Mutating a nanobody against a Legionellales ester cyclase

The target is an ester cyclase from Legionellales.

Target sequence: MENLSLIKKYQNFVWDQKNSGVINDFFCEEAVIYTATKQTRSISEFKKVIESWFIGFPQLKLYWDDYICDGDKVVVRWHAQGRHDGDFLGFTPTYKNIDYSGVTIYQLAKDKIVKYWAFADMAHIKAQLIK

Starting nanobody: QVQLVESGGALVQPGGSLRLSCAASGFTVSTRVLRWYRQAPGKEREWVAGMGTDGSLKSYEDSVKGRFTISRDDARNTVYLQMNSLKPEDTAVYYCNVYLGREYWGQGTQVTVSS

Predicted complex (target, then binder):
Amino acid sequence: MENLSLIKKYQNFVWDQKNSGVINDFFCEEAVIYTATKQTRSISEFKKVIESWFIGFPQLKLYWDDYICDGDKVVVRWHAQGRHDGDFLGFTPTYKNIDYSGVTIYQLAKDKIVKYWAFADMAHIKAQLIK
Amino acid sequence: QVQLVESGGALVQPGGSLRLSCAASGFTVSTRVLRWYRQAPGKEREWVAGMGTDGSLKSYEDSVKGRFTISRDDARNTVYLQMNSLKPEDTAVYYCNVYLGREYWGQGTQVTVSS
Repeated sequence: MENLSLIKKYQNFVWDQKNSGVINDFFCEEAVIYTATKQTRSISEFKKVIESWFIGFPQLKLYWDDYICDGDKVVVRWHAQGRHDGDFLGFTPTYKNIDYSGVTIYQLAKDKIVKYWAFADMAHIKAQLIK
Repeated sequence: QVQLVESGGALVQPGGSLRLSCAASGFTVSTRVLRWYRQAPGKEREWVAGMGTDGSLKSYEDSVKGRFTISRDDARNTVYLQMNSLKPEDTAVYYCNVYLGREYWGQGTQVTVSS
């Protein structure tokens, strides 16, 4: 499946290798992006969101648990583990290991991501950081 | 291949200033999230500052906010930490850090703040 292959490349380069500089290769210029914390149509703003995760969790490890493909959409259920080694959403580093889960929905056209929805369990993350 | 070399550490009086440099080779500093850490004697290494690729995303540990500034010079492929209003508790070995499939660390540079 061409759409699945594109999403796996995006996941590998950007999230597995923490290379935020290549995000533009996967998204159309006018993509609508719903991150776990905000909506944007700016790839540069999305890059900043991704990089804030890498500042907070420099060794963040994602596990791509489940893929559901239907038409122009790919749905990925995932979980993540990381150590809180930098600022994240105003939380001073706790140096605690955390784990959390989420779902990301991608809509593709012409070999580009045109819409993106990320749902991370932010309540679970925050509960681990305030103890 | 990938190499980070810190410099600029010195003995300085409280209230003084220093600028640390981290010369990078084997990658381009503008393409990756960059971080400074420090390790005081007998303590765990702790995060100090981080910056994103476009330079406007910067964050700092609470005790250094307003005193320290992370920056970079893309032409020199170098990361900086400007440290002002230095305190004895800032005494540590300072390390720069990048992730390129794994974490890379420099050898560190010693900062000593002593009255």

All structures and effects on binding described here are computed predictions, not laboratory measurements.

The first mutant is E103Y, numbered sequentially along the chain. In the starting nanobody, our initial reference, E103 of CDR3 lies against target Q59 and hydrogen-bonds to it. The mutant is predicted to bind far more weakly. It has no reliable modelled pose, but tyrosine may be too bulky to reproduce glutamate's polar contact.

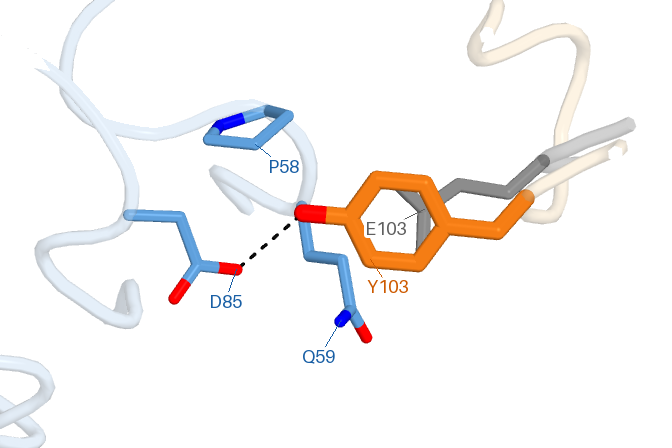
E103Y near target P58, Q59 and D85, with the old side chain gray, the new one orange and target residues blue. The close-ups each come from a single predicted structure, whose polar contacts are dashed; the text goes by what most predictions agree on, which may be fewer bonds.

R35Y + L57T changes two loops. R35 in CDR1 hydrogen-bonds to the backbone of target F54 and touches P58, while L57 in CDR2 rests on target K48, E51, S52 and I55. The pair is predicted to strengthen binding and becomes the reference. Y35 keeps arginine's contacts and also packs against target F54, whereas T57 only grazes target K48. The aromatic packing may outweigh the lost leucine contacts, though this mutant alone cannot separate the two.

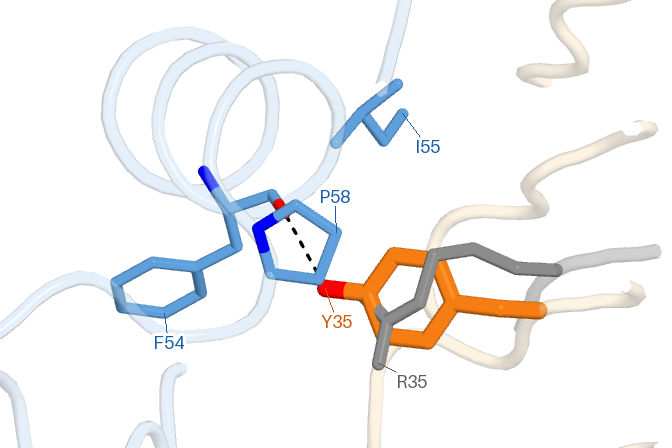
R35Y beside target F54, I55 and P58.

S59T adds a methyl group to a CDR2 serine that lightly brushes target I55 and D87. This is expected to reduce affinity. Both T59 and binder Y35 now pack against target I55, so the contacts do not explain the decline.

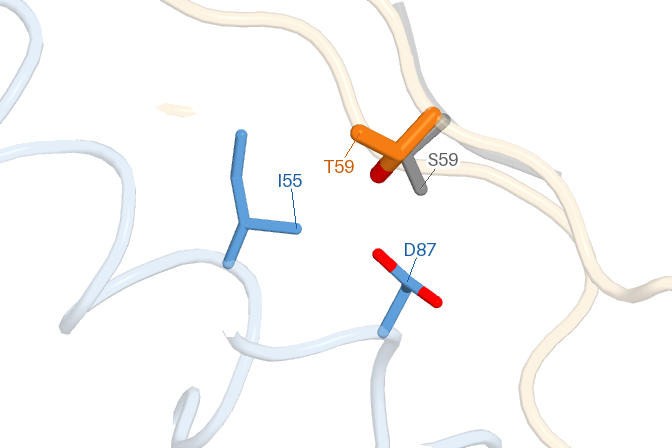
S59T beside target I55 and D87.

Y35M + G101L replaces the tyrosine on target F54 and P58, along with a CDR3 glycine that skims target D16 and Q17. Binding is predicted to weaken sharply. The nanobody shifts, with M35 touching target I55 and P58, and L101 touching target Q17. Hydrogen bonds from binder positions 35, 37 and 53 to target F54, D85 and K47, respectively, disappear. Either mutation could be responsible.

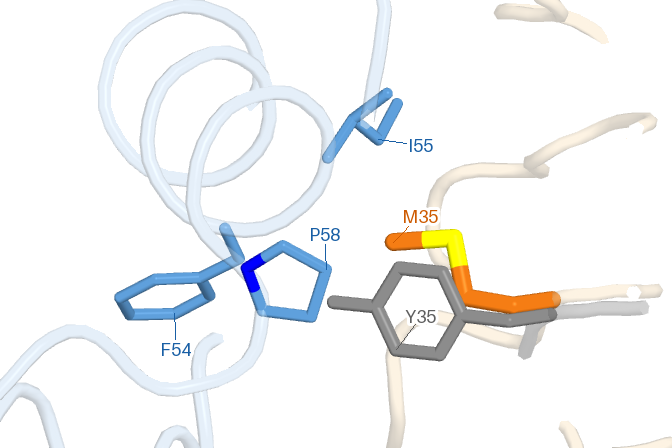
Y35M with target F54, I55 and P58.

Y35R restores arginine where tyrosine meets target F54 and P58, leaving binder T57 in place. The reversal is predicted to diminish binding greatly, and no trustworthy pose emerges. Because only position 35 changes, the earlier gain can be credited to tyrosine, whose rigid ring probably suits this nonpolar patch better than a flexible, charged chain.

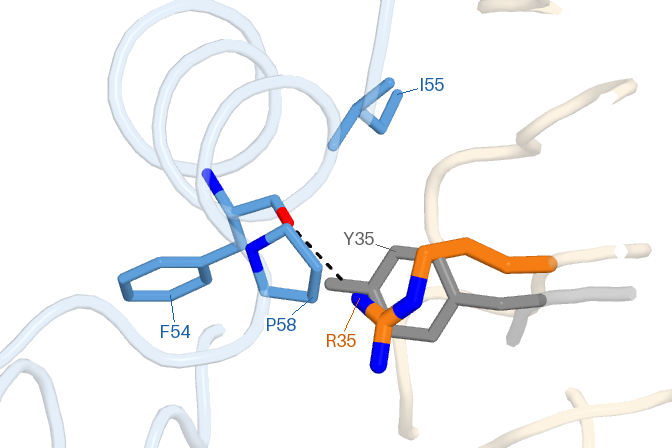
Y35R near target F54, I55 and P58.

T57L reverses the other half of that pair, replacing the threonine that scarcely reaches target K48. This mutant is predicted to bind much more tightly and becomes the reference, differing from the start only by R35Y. L57 lies across target K48, E51 and I55, and binder S56 gains a hydrogen bond to that lysine. Leucine likely supplies the reach to cover the isoleucine and the hydrocarbon stems of the charged residues.

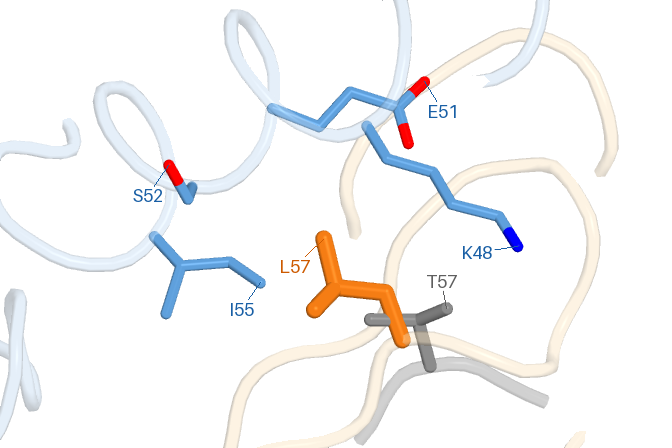
T57L among target K48, E51, S52 and I55.

V33A trims a CDR1 valine that sits against target E51 and F54. The mutation is expected to reduce affinity substantially. There is no dependable pose to inspect, but removing two methyl groups plausibly leaves a gap in the interface.

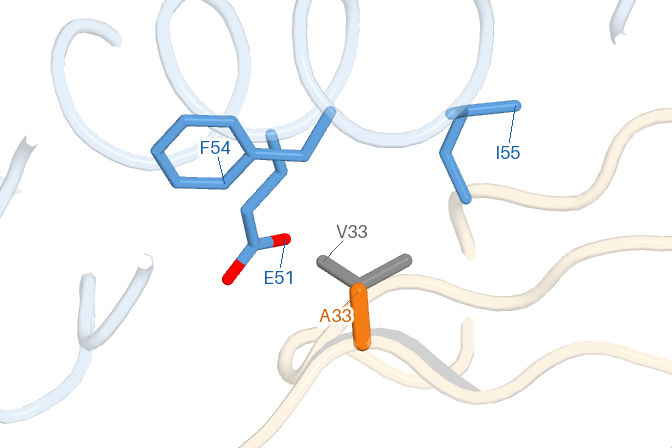
V33A beside target E51, F54 and I55.

Y35F + G101S removes the hydroxyl from the tyrosine bonded to target F54 and gives a side chain to the glycine near target D16 and Q17. Together they are predicted to weaken binding markedly. F35 contacts target F54, I55 and P58 without the backbone hydrogen bond, and S101 just brushes target Q17. The missing bond is a plausible cause, but so is the loss of glycine's flexibility in CDR3.

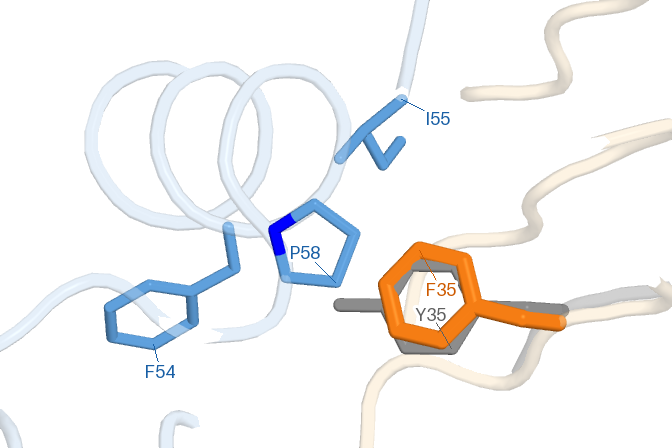
Y35F with target F54, I55 and P58.

G50K puts lysine in place of a CDR2 glycine in marginal contact with target I55. The resulting nanobody is predicted to bind far more weakly and cannot be placed with confidence. A long, charged side chain probably finds too little room here, so sparse contacts need not mean free space.

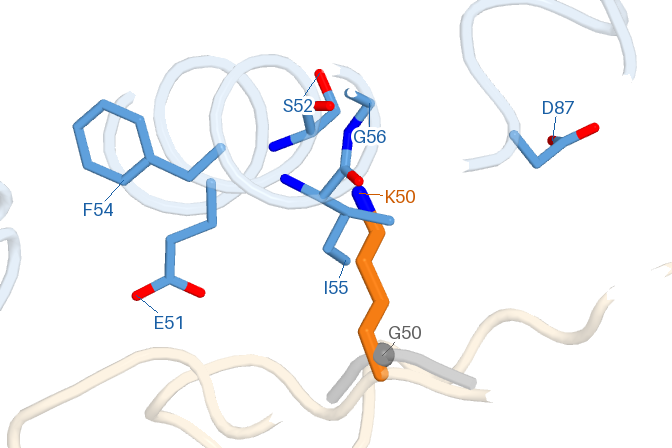
G50K laid onto the reference pose, near target E51, S52, F54, I55, G56 and D87.

M51W + G52A enlarges two CDR2 residues that both skim target I55, with G52 also close to target E51. This combination is predicted to diminish binding severely, and its pose is uncertain. Tryptophan might distort the loop, or alanine might crowd the target helix.

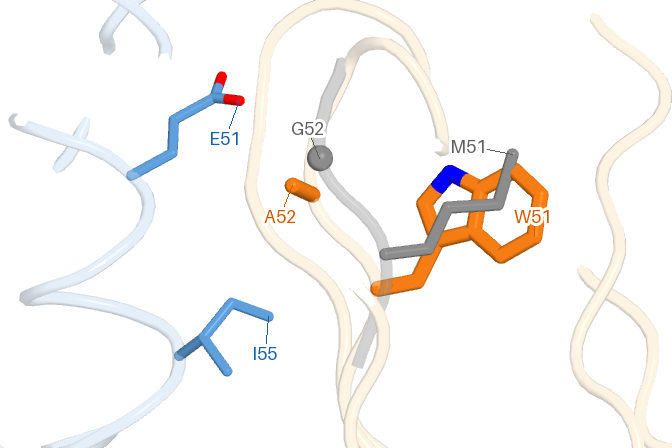
M51W + G52A near target E51 and I55.

L57M exchanges the leucine on target K48, E51 and I55 for an unbranched hydrophobic residue. Predicted binding is essentially unchanged, and the reference keeps leucine. M57 covers the same residues plus target S52, while binder R32 and S56 lose their hydrogen bonds to target Q17 and K48. The site seems to accept either nonpolar chain.

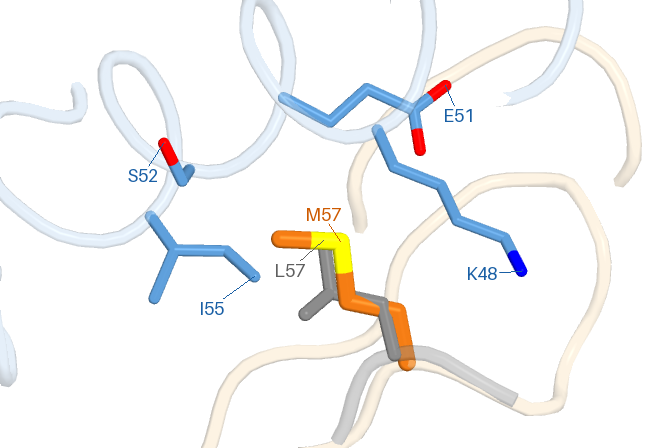
L57M among target K48, E51, S52 and I55.

L57R brings a positive charge to the same leucine's place on target K48, E51 and I55. It is expected to reduce affinity greatly, and yields no convincing pose. Although arginine could in principle pair with target E51, its bulk and the nearby target lysines K47 and K48 may count against it.

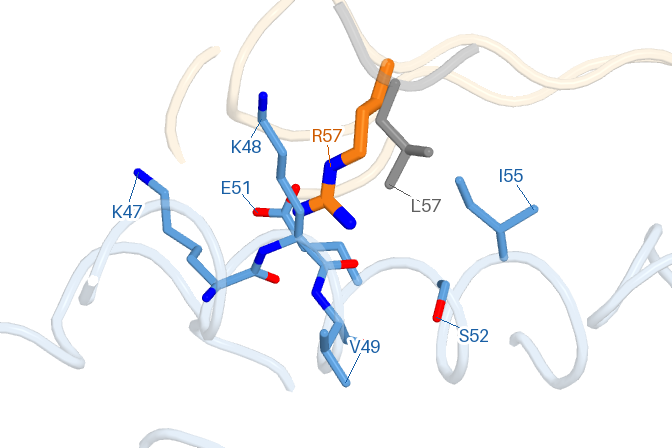
L57R laid onto the reference pose, near target K47, K48, V49, E51, S52 and I55.

Y35K + S56A alters the tyrosine on target F54 and P58 and the CDR2 serine bonded to target K48. The mutant is predicted to bind much more weakly. K35 retains only target P58, A56 cannot make serine's hydrogen bond, and binder Y37 loses its hold on target D85. Binder S59 gains contact with target I55, apparently too little to offset losses that may stem from either mutation.

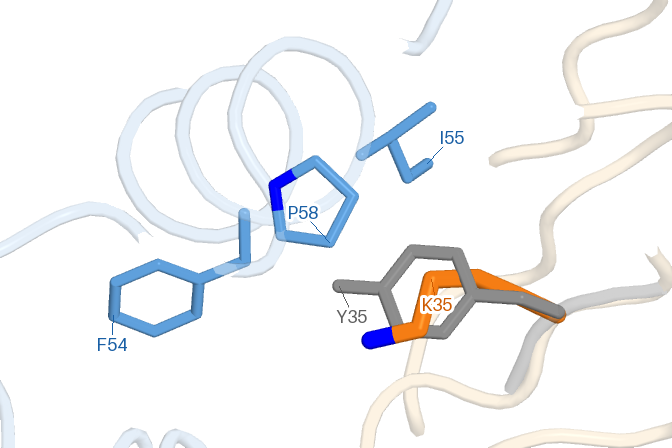
Y35K beside target F54, I55 and P58.

Y99N swaps a CDR3 tyrosine lying against target Q17 and K18 for a small amide. The mutation is predicted to boost binding and joins the reference. N99 still touches target K18 and adds a hydrogen bond to the backbone of target P58. Farther away, target D87 gains a hydrogen bond from binder S59 and a salt bridge with binder K65. The compact side chain may let the whole nanobody settle more favorably.

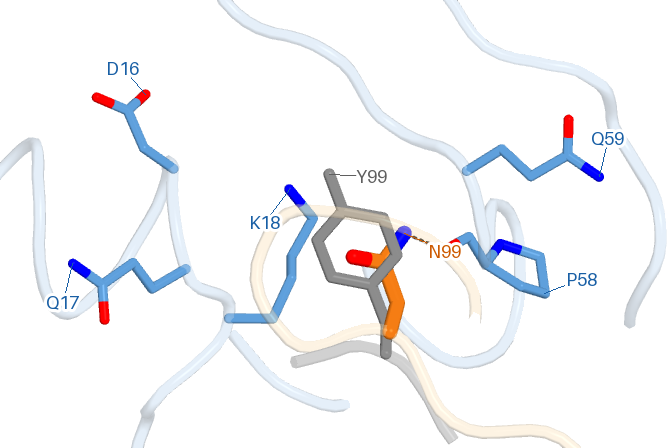
Y99N with target D16, Q17, K18, P58 and Q59.

R32K keeps the charge of a CDR1 arginine that hydrogen-bonds to the backbone of target Q17 and leans on N19. Binding is predicted to weaken considerably. K32 makes only glancing contact with target Q17, K18 and N19, and the bond from binder S56 to target K48 vanishes. Arginine's reach and broad hydrogen-bonding head appear to supply what charge alone cannot.

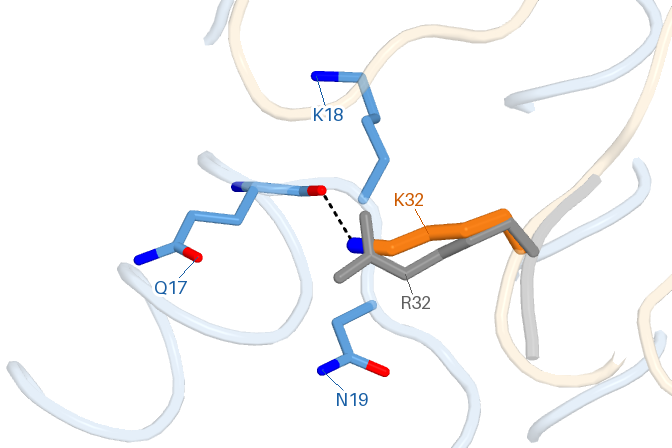
R32K near target Q17, K18 and N19.

N99Q adds one methylene to the asparagine that touches target K18 and bonds to the P58 backbone. This mutant is predicted to bind more weakly. Q99 contacts both target residues without the hydrogen bond, and binder E103 no longer packs against target Q59. The longer chain probably carries the amide out of position.

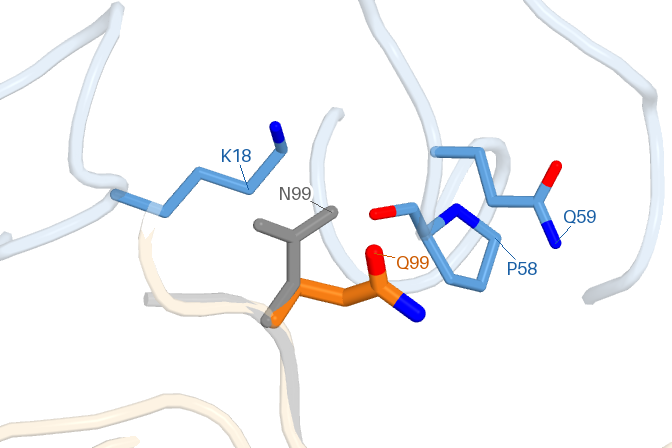
N99Q beside target K18, P58 and Q59.

The best design overall is R35Y + Y99N, which has a confidently modelled interface and is predicted to bind far more tightly than the starting nanobody.

Final sequence: QVQLVESGGALVQPGGSLRLSCAASGFTVSTRVLYWYRQAPGKEREWVAGMGTDGSLKSYEDSVKGRFTISRDDARNTVYLQMNSLKPEDTAVYYCNVNLGREYWGQGTQVTVSS

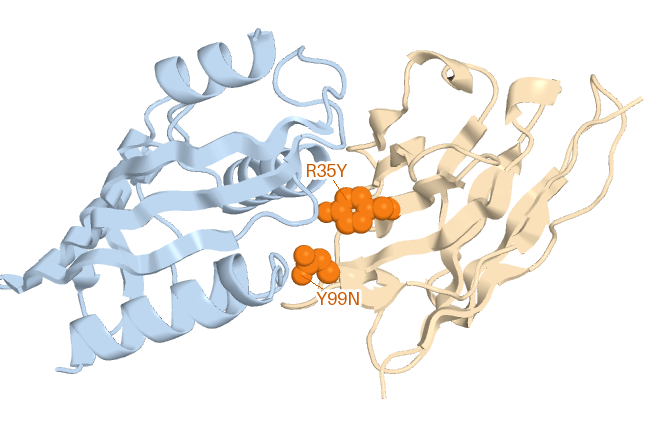
The final complex, with the target pale blue, the nanobody pale orange and its Y35 and N99 side chains as orange spheres.

For this target, the predictions favor a binder that covers the surface around target E51, F54, I55 and P58 with well-fitted side chains. That means valine at binder position 33, leucine or methionine at 57, and tyrosine at 35, where it offers both a ring and a hydrogen bond donor.

Around that patch, they favor polar groups of suitable length: arginine at 32 and asparagine at 99 to reach the target backbone, and glutamate at 103 for target Q59. In the modelled complex, binder T53 and S56 bond to target K47, E51 and K48, while framework Y37, W47 and K65, together with S59, hold the target loop from D85 to D87.

The predictions argue against shrinking binder residues 33 or 57, placing positive charge at 35, 50 or 57, and putting threonine at 59. Glycines 52 and 101 are safest kept, although each changes only alongside another mutation.